Biochemist: The target is an acetyltransferase of the GNAT family from Euryarchaeota, with this sequence: MIINRDKLVFRKATSKDIPELIKFKILLLDELNEYTNKDNLEKLKIELEKFFTEYLETENFVSWVVEYEGELIATSGLILWRVPPRYDCVHGKYGYISNMYTVPKARRNGISTELIKKLIEDAKKMNLDILNLHATKDGIKMYRRFGFKDPKDPEIELNLGNY

The starting minibinder has this sequence: MTLEDARELYEFSIRMYARAARLRKKYKAEGNESGLARAEFTYEFWKEEVKDLYENYKEAEREEARKQ

The predicted pose of the binder on its target:
């Protein structure tokens, strides 16, 4: 299937899109994660539905989606969060880019690049100070072209789950 | 879409389909219902995606053959 770019419809997600947002998140995680015998798809679906229901119709989560011939083919997400302000983050407003997924048959058509542009424009309108994300090997070159840089200080994590 | 792009995406889909098939077989043999449900969901997705990407790859081959 050859993508006709004139048929791409970029729009914001609504509550009606939640089933497809869950589907695409699961597919994204499948590409990123190894399976284990402790996998729990049903629990993940429940928690994803709770997240999207709570956040999608608020100012705390922005999602652009792409339709092609009546089907969703790509999703994106921008999660807003607050920290105490500081000199280089005077509003204390961060945006985390997440849920970037394009179905494989639609890849290599510039769709992800256009989605990032829309998220950056929304971030500017919302006076966010910083956008951050965790890039895959396949995505990092695109993000660097937009000006994303490695953080000054390393990010470190403590896993509090699975006790 | 270039012939190289189409080939790479098709080959990627083959690897993902094979991985899903292995996990489906594994979880079925183990009686792991939750893992099987996840593996069956992705197996059905990649089964169809491989078909679409094969068509894209063959179309790219035809386009390349027309260029002289």
């Amino acid at each position: 299937m050859i993508i006709n770019r004139d048929k791409l419809v970029f729009r914001k997600a609504t509550s009606k899109d939640i089933p497809e947002l869950i589907k695409f998140k699961i597919l994204l995680l499948d590409e990123l994660n190894e399976y284990t015998n402790k996998d729990n798809l049903e629990k993940l679906k429940i928690e994803l539905e709770k997240f999207f229901t709570e956040y999608l119709e608020t100012e705390n989560f922005v999602s652009w989606v792409v339709e092609y011939e009546g089907e969703l083919i790509a999703t994106s997400g921008l999660i807003l969060w607050r920290v105490p302000p500081r000199y280089d983050c005077v509003h204390g407003k961060y945006g985390y880019i997440s849920n970037m997924y394009t179905v494989p048959k639609a890849r290599r058509n510039g769709i992800s690049t256009e989605l990032i542009k829309k998220l950056i424009e929304d971030a500017k309108k919302m006076n966010l100070d910083i956008l951050n994300l965790h890039a895959t090997k396949d995505g990092i070159k695109m993000y660097r072209r937009f000006g994303f840089k490695d953080p000054k200080d390393p990010e470190i994590e403590l896993n509090l789950g699975n006790y | 879409m270039t012939l190289e792009d189409a080939r790479e995406l098709y080959e990627f889909s083959i690897r993902m389909y094979a991985r899903a098939a292995r996990l489906r077989k594994k979880y079925k043999a183990e009686g792991n219902e939750s893992g099987l449900a996840r593996a069956e969901f992705t197996y059905e997705f990649w089964k169809e995606e491989v078909k679409d990407l094969y068509e894209n790859y063959k179309e790219a081959e035809r386009e390349e053959a027309r260029k002289q």

Structural biologist: All structures and effects on binding here are computed predictions, not measurements.

Biochemist: What does E49D, in the binder's second helix, do?

Structural biologist: It is predicted to impair binding, so the starting design remains the template. E49 lies against target P104 and K105 and forms a hydrogen bond to the K105 backbone. Aspartate keeps only the P104 contact, and elsewhere binder F41 loses target L27. The charge is the same, so the likely problem is reach: aspartate is one methylene shorter.

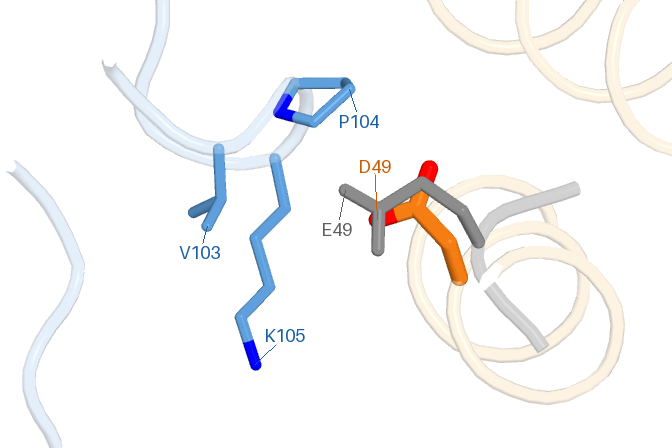
E49D beside target V103, P104 and K105, with the old side chain gray, the new one orange and target residues blue. These views use one predicted model apiece and draw its polar contacts as dashes; some don't hold up in repeat predictions, and the text doesn't count them.

Biochemist: And F12Y, in the first helix?

Structural biologist: Predicted binding is improved, and this mutant becomes the template. Phenylalanine simply rests against target E31, while tyrosine keeps that contact and adds a hydrogen bond. A hydroxyl probably makes the ring a better neighbor for a carboxylate. Elsewhere, binder R19 gains a hydrogen bond to target Y35, and binder N56 gains one to the backbone of target K105.

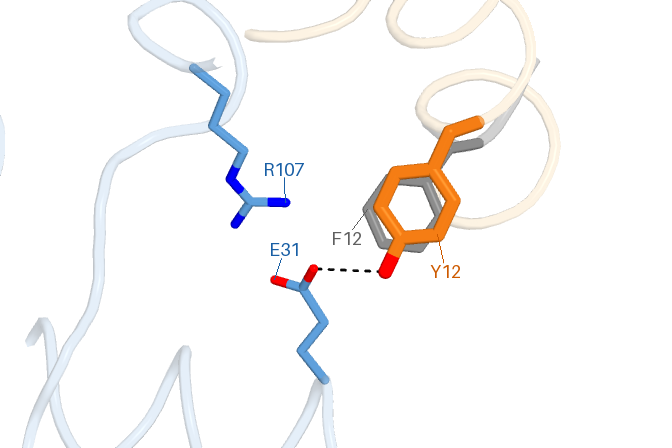
F12Y with target E31 and R107.

Biochemist: What about D5Q together with the reversal, Y12F?

Structural biologist: That pair is strongly disfavored by the calculation. In the first helix, D5 forms a salt bridge with target R108, which the neutral glutamine only grazes, and binder L9 loses R108 too. Removing the hydroxyl at position 12 also removes the hydrogen bond to target E31. Both losses plausibly contribute.

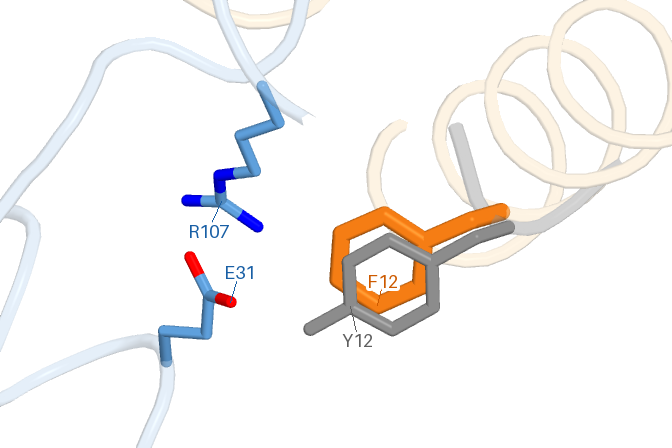
Y12F with target E31 and R107.

Biochemist: How does the mutant with M1I and E49K fare?

Structural biologist: It is much less likely to bind, by the model. Isoleucine at the binder's N terminus makes firmer contact with target R108. But K49 keeps only target P104, losing the contact and backbone hydrogen bond with K105, and binder N56 loses its bond to that backbone as well. I suspect a positive charge is unwelcome beside the target's lysine, though the substitutions aren't separated.

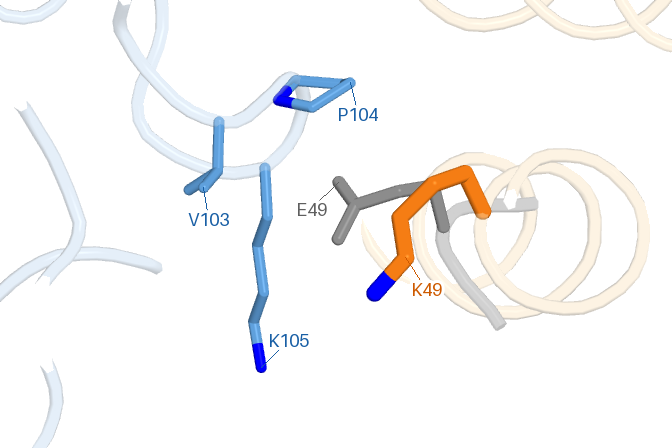
E49K with target V103, P104 and K105.

Biochemist: What happens with A37E, early in the second helix?

Structural biologist: Predicted binding is essentially unchanged, and the template keeps alanine. That small side chain hardly reaches target L41. Glutamate lies against it and forms a salt bridge with target K45, but also comes close to target E42. Attraction and repulsion may roughly cancel.

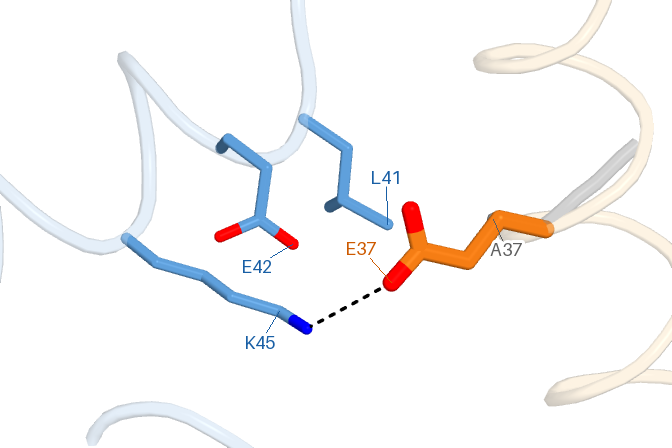
A37E with target L41, E42 and K45.

Biochemist: And R38P, next door?

Structural biologist: That is predicted to be damaging. The arginine leans on target Y35, whereas proline touches target L41 instead, and binder S34 loses its hydrogen bond to that leucine's backbone. Proline also lacks the amide hydrogen used in helical bonding, so it may disturb this stretch of the helix.

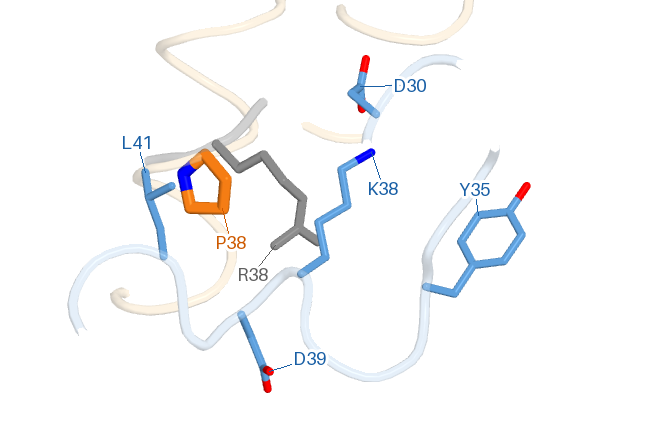
R38P with target D30, Y35, K38, D39 and L41.

Biochemist: What does F41W do in the same helix?

Structural biologist: It reduces predicted binding. Both rings sit against K23, I26 and L27 on a target helix, so the local contacts don't explain the difference. Binder R19 does lose its hydrogen bond to target Y35, which could mean the larger ring shifts the fit.

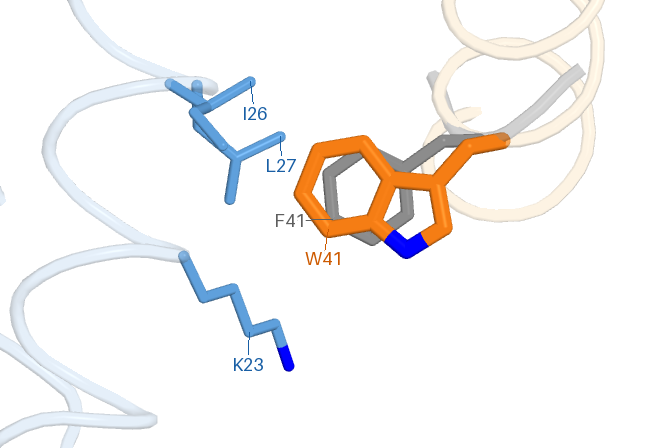
F41W with target K23, I26 and L27.

Biochemist: How about L9I with E49M, one in each helix?

Structural biologist: The calculation disfavors them. I9 keeps leucine's contacts with target R107 and R108 and adds P104. M49 still reaches target P104 and K105 but makes no backbone hydrogen bond, and binder D52 loses a contact with K105. Aspartate, lysine and methionine at position 49 all give up that hydrogen bond, which suggests it matters, although only E49D stands alone.

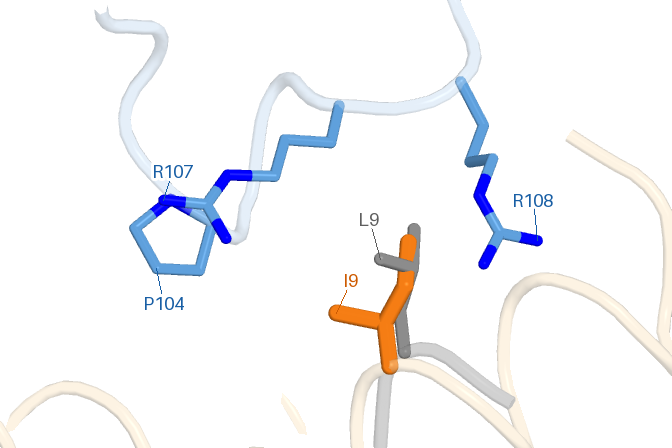
L9I with target P104, R107 and R108.

Biochemist: And W46Y with N56I, both in the second helix?

Structural biologist: Together they are predicted to be advantageous, and both join Y12 in the template. W46 rests on target E31 and P104, while the smaller tyrosine only brushes that area. Binder Y12 now meets P104 in place of lying against E31, and binder F45 reaches target V103. At position 56, isoleucine gives up hydrogen bonds to the backbones of target M1 and K105 and nestles against M1, I2 and K105. A nonpolar side chain may suit that patch, or removing tryptophan may let its neighbors settle. Neither substitution can take the credit alone.

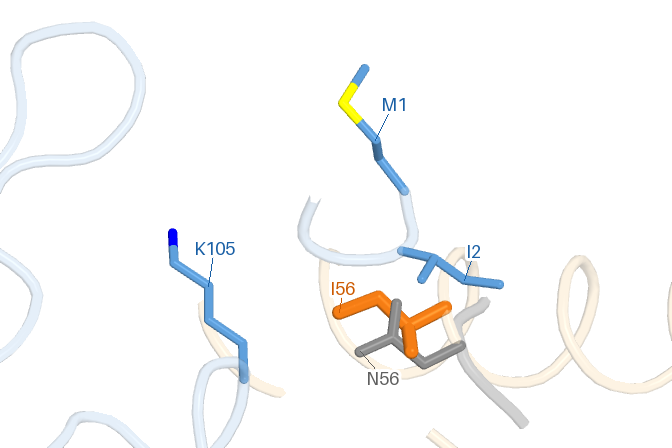
N56I with target M1, I2 and K105.

Biochemist: What follows from L53I and I56Y?

Structural biologist: Predicted binding is sharply reduced. I53 still touches target P104 and K105, and Y56 still touches target M1, I2 and K105. Farther away, binder R38 loses its salt bridge with target D39, but the contacts don't explain so large a drop. Shape might, since isoleucine branches nearer the backbone than leucine does, and tyrosine adds bulk.

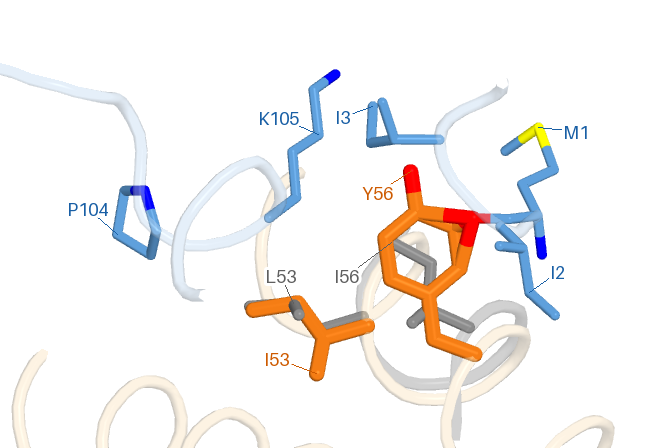
L53I and I56Y with target M1, I2, I3, P104 and K105.

Biochemist: What about L9A and R19Q, in the first helix?

Structural biologist: They are predicted to be severely damaging. In the template, L9 lies along target R107 and R108, and R19 forms a salt bridge with target D30. The model cannot place this mutant reliably, so I can't describe its contacts. Losing nonpolar surface at one site and charge at the other is a plausible cause.

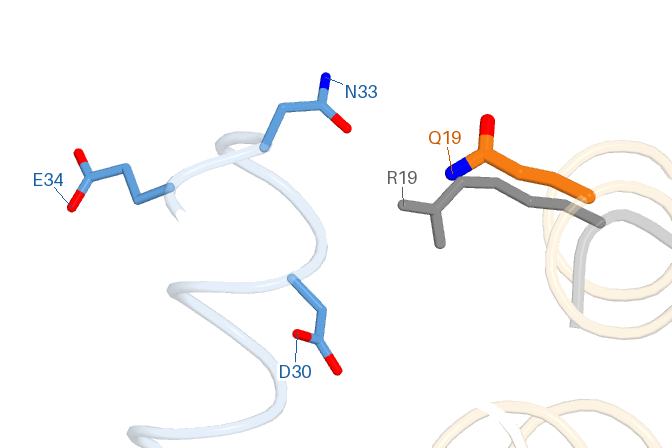
R19Q with target D30, N33 and E34.

Biochemist: And T42I, in the second helix?

Structural biologist: It is predicted to be tolerated, with no clear gain, so threonine stays. Isoleucine keeps the contact with target D30 and adds L27, while binder R38 loses its salt bridge to target D39. The changes may offset each other, or both may matter little.

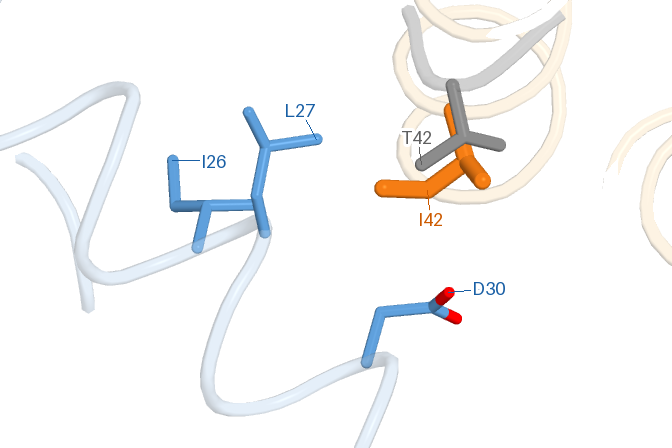
T42I with target I26, L27 and D30.

Biochemist: How do D5G and Y27V fare, at opposite ends of the first helix?

Structural biologist: By the model, that mutant is far less likely to bind. Glycine loses the salt bridge to target R108 and scarcely meets it. V27 reaches target Y35, where the binder's tyrosine had no stable partner, and binder L23 and N32 also gain contacts with Y35. Those gains apparently don't compensate. As with D5Q, the missing charge is a suspect, and glycine may also loosen the helix.

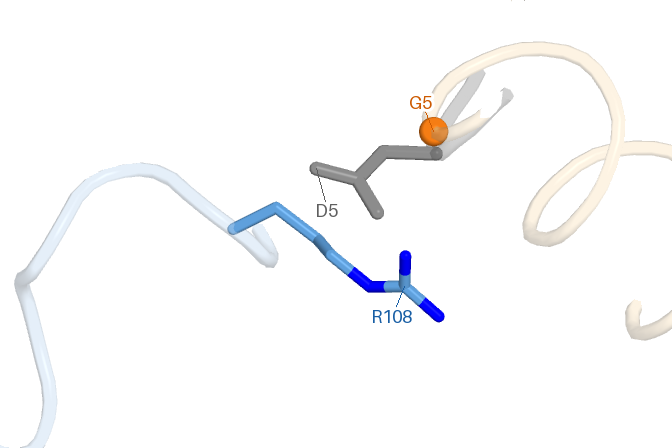
D5G with target R108.

Biochemist: What if Y27V comes with R19Y instead?

Structural biologist: This is predicted to impair binding greatly. V27 again meets target Y35, but Y19 loses arginine's salt bridge to target D30 and only skims N33, E34 and Y35. New hydrogen bonds, from binder E30 to target Y35 and binder T42 to target D30, don't rescue it. Y27V is shared with the previous mutant, so it could be contributing too.

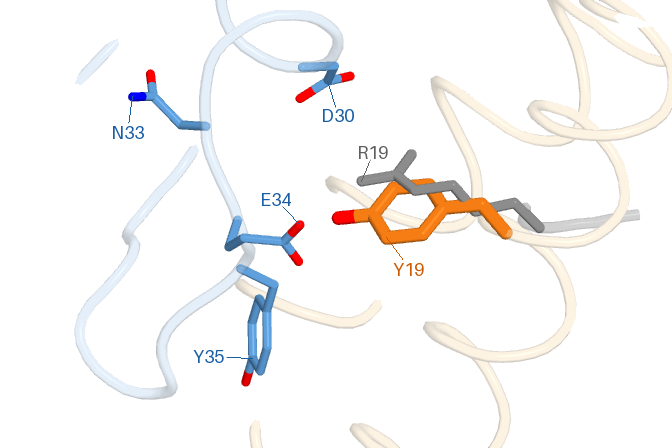
R19Y with target D30, N33, E34 and Y35.

Biochemist: And R19N by itself?

Structural biologist: It is heavily disfavored by the calculation. The salt bridge with target D30 disappears, and asparagine finds no lasting contact. This isolates position 19 and suggests that arginine's length and positive charge are important, which also fits the glutamine and tyrosine mutants.

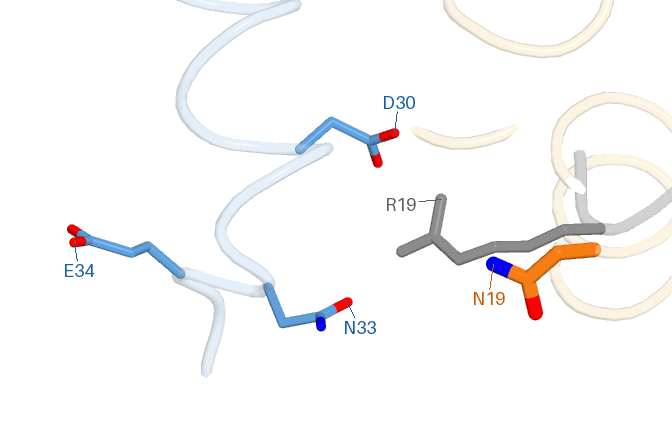
R19N with target D30, N33 and E34.

Biochemist: What does A37E do when combined with F41L?

Structural biologist: The pair is predicted to improve binding, and both enter the template. E37 again touches target L41 and pairs with K45, close to E42. The binder's new leucine keeps target I26 and L27 but lets go of K23. Binder R19 regains its hydrogen bond to target Y35, while binder R38 loses its salt bridge to target D39. Since A37E alone is neutral in an earlier template and tryptophan at 41 is disfavored, a smaller side chain at 41 may fit better. Without F41L alone, that remains an inference.

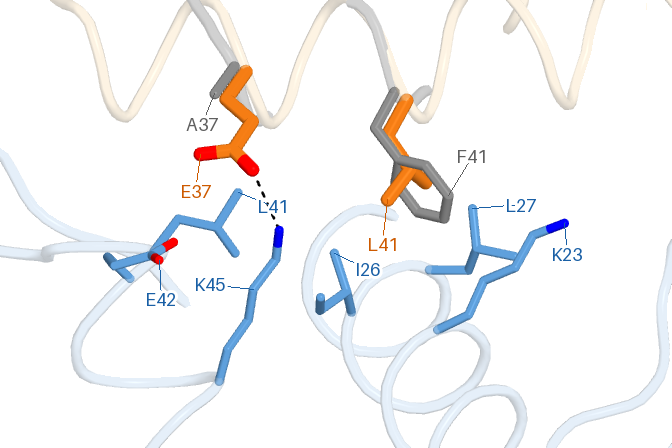
A37E and F41L with target K23, I26, L27, L41, E42 and K45.

Biochemist: Which design is best overall?

Structural biologist: That last one, carrying F12Y, A37E, F41L, W46Y and N56I. Its predicted binding is much improved over the start, and its interface is modelled with confidence.

Its sequence is: MTLEDARELYEYSIRMYARAARLRKKYKAEGNESGLERAELTYEFYKEEVKDLYEIYKEAEREEARKQ

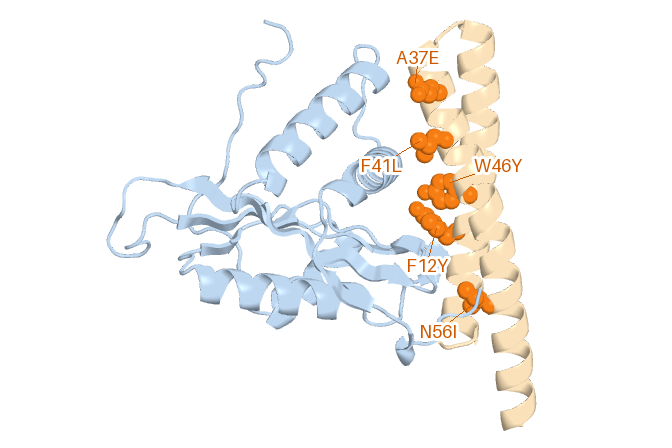
The final complex, with the target pale blue, the binder pale orange and side chains that differ from the start as orange spheres.

Biochemist: So what does this target want from a binder?

Structural biologist: On the first helix, the predictions favor matched charges and polar partners. The clearest case is arginine at 19, facing target D30, along with tyrosine at 12 to hydrogen bond with target E31. The binder's acidic D5 and E8 pair with target R108, with binder L9 alongside, though none is examined alone.

On the second helix, they favor glutamate at 49, long enough to reach the backbone of target K105, while binder D52 pairs with that lysine's charge. Nonpolar side chains cover much of the rest: leucine at 41 on target I26 and L27, phenylalanine at 45 and leucine at 53 around target P104, and isoleucine at 56 by the target's N terminus. The support for binder L41 comes jointly with E37, and that for I56 jointly with Y46. Positions 37 and 42 show some latitude.

The predictions argue against neutral replacements for R19, a shorter acid at 49, proline at 38 and tryptophan at 41. With less certainty, because the substitutions come in pairs, they also argue against removing the acid at 5 or 49, and against combining isoleucine at 53 with tyrosine at 56. Extra contacts around target Y35 are not predicted to make up for a lost salt bridge to target D30 or R108.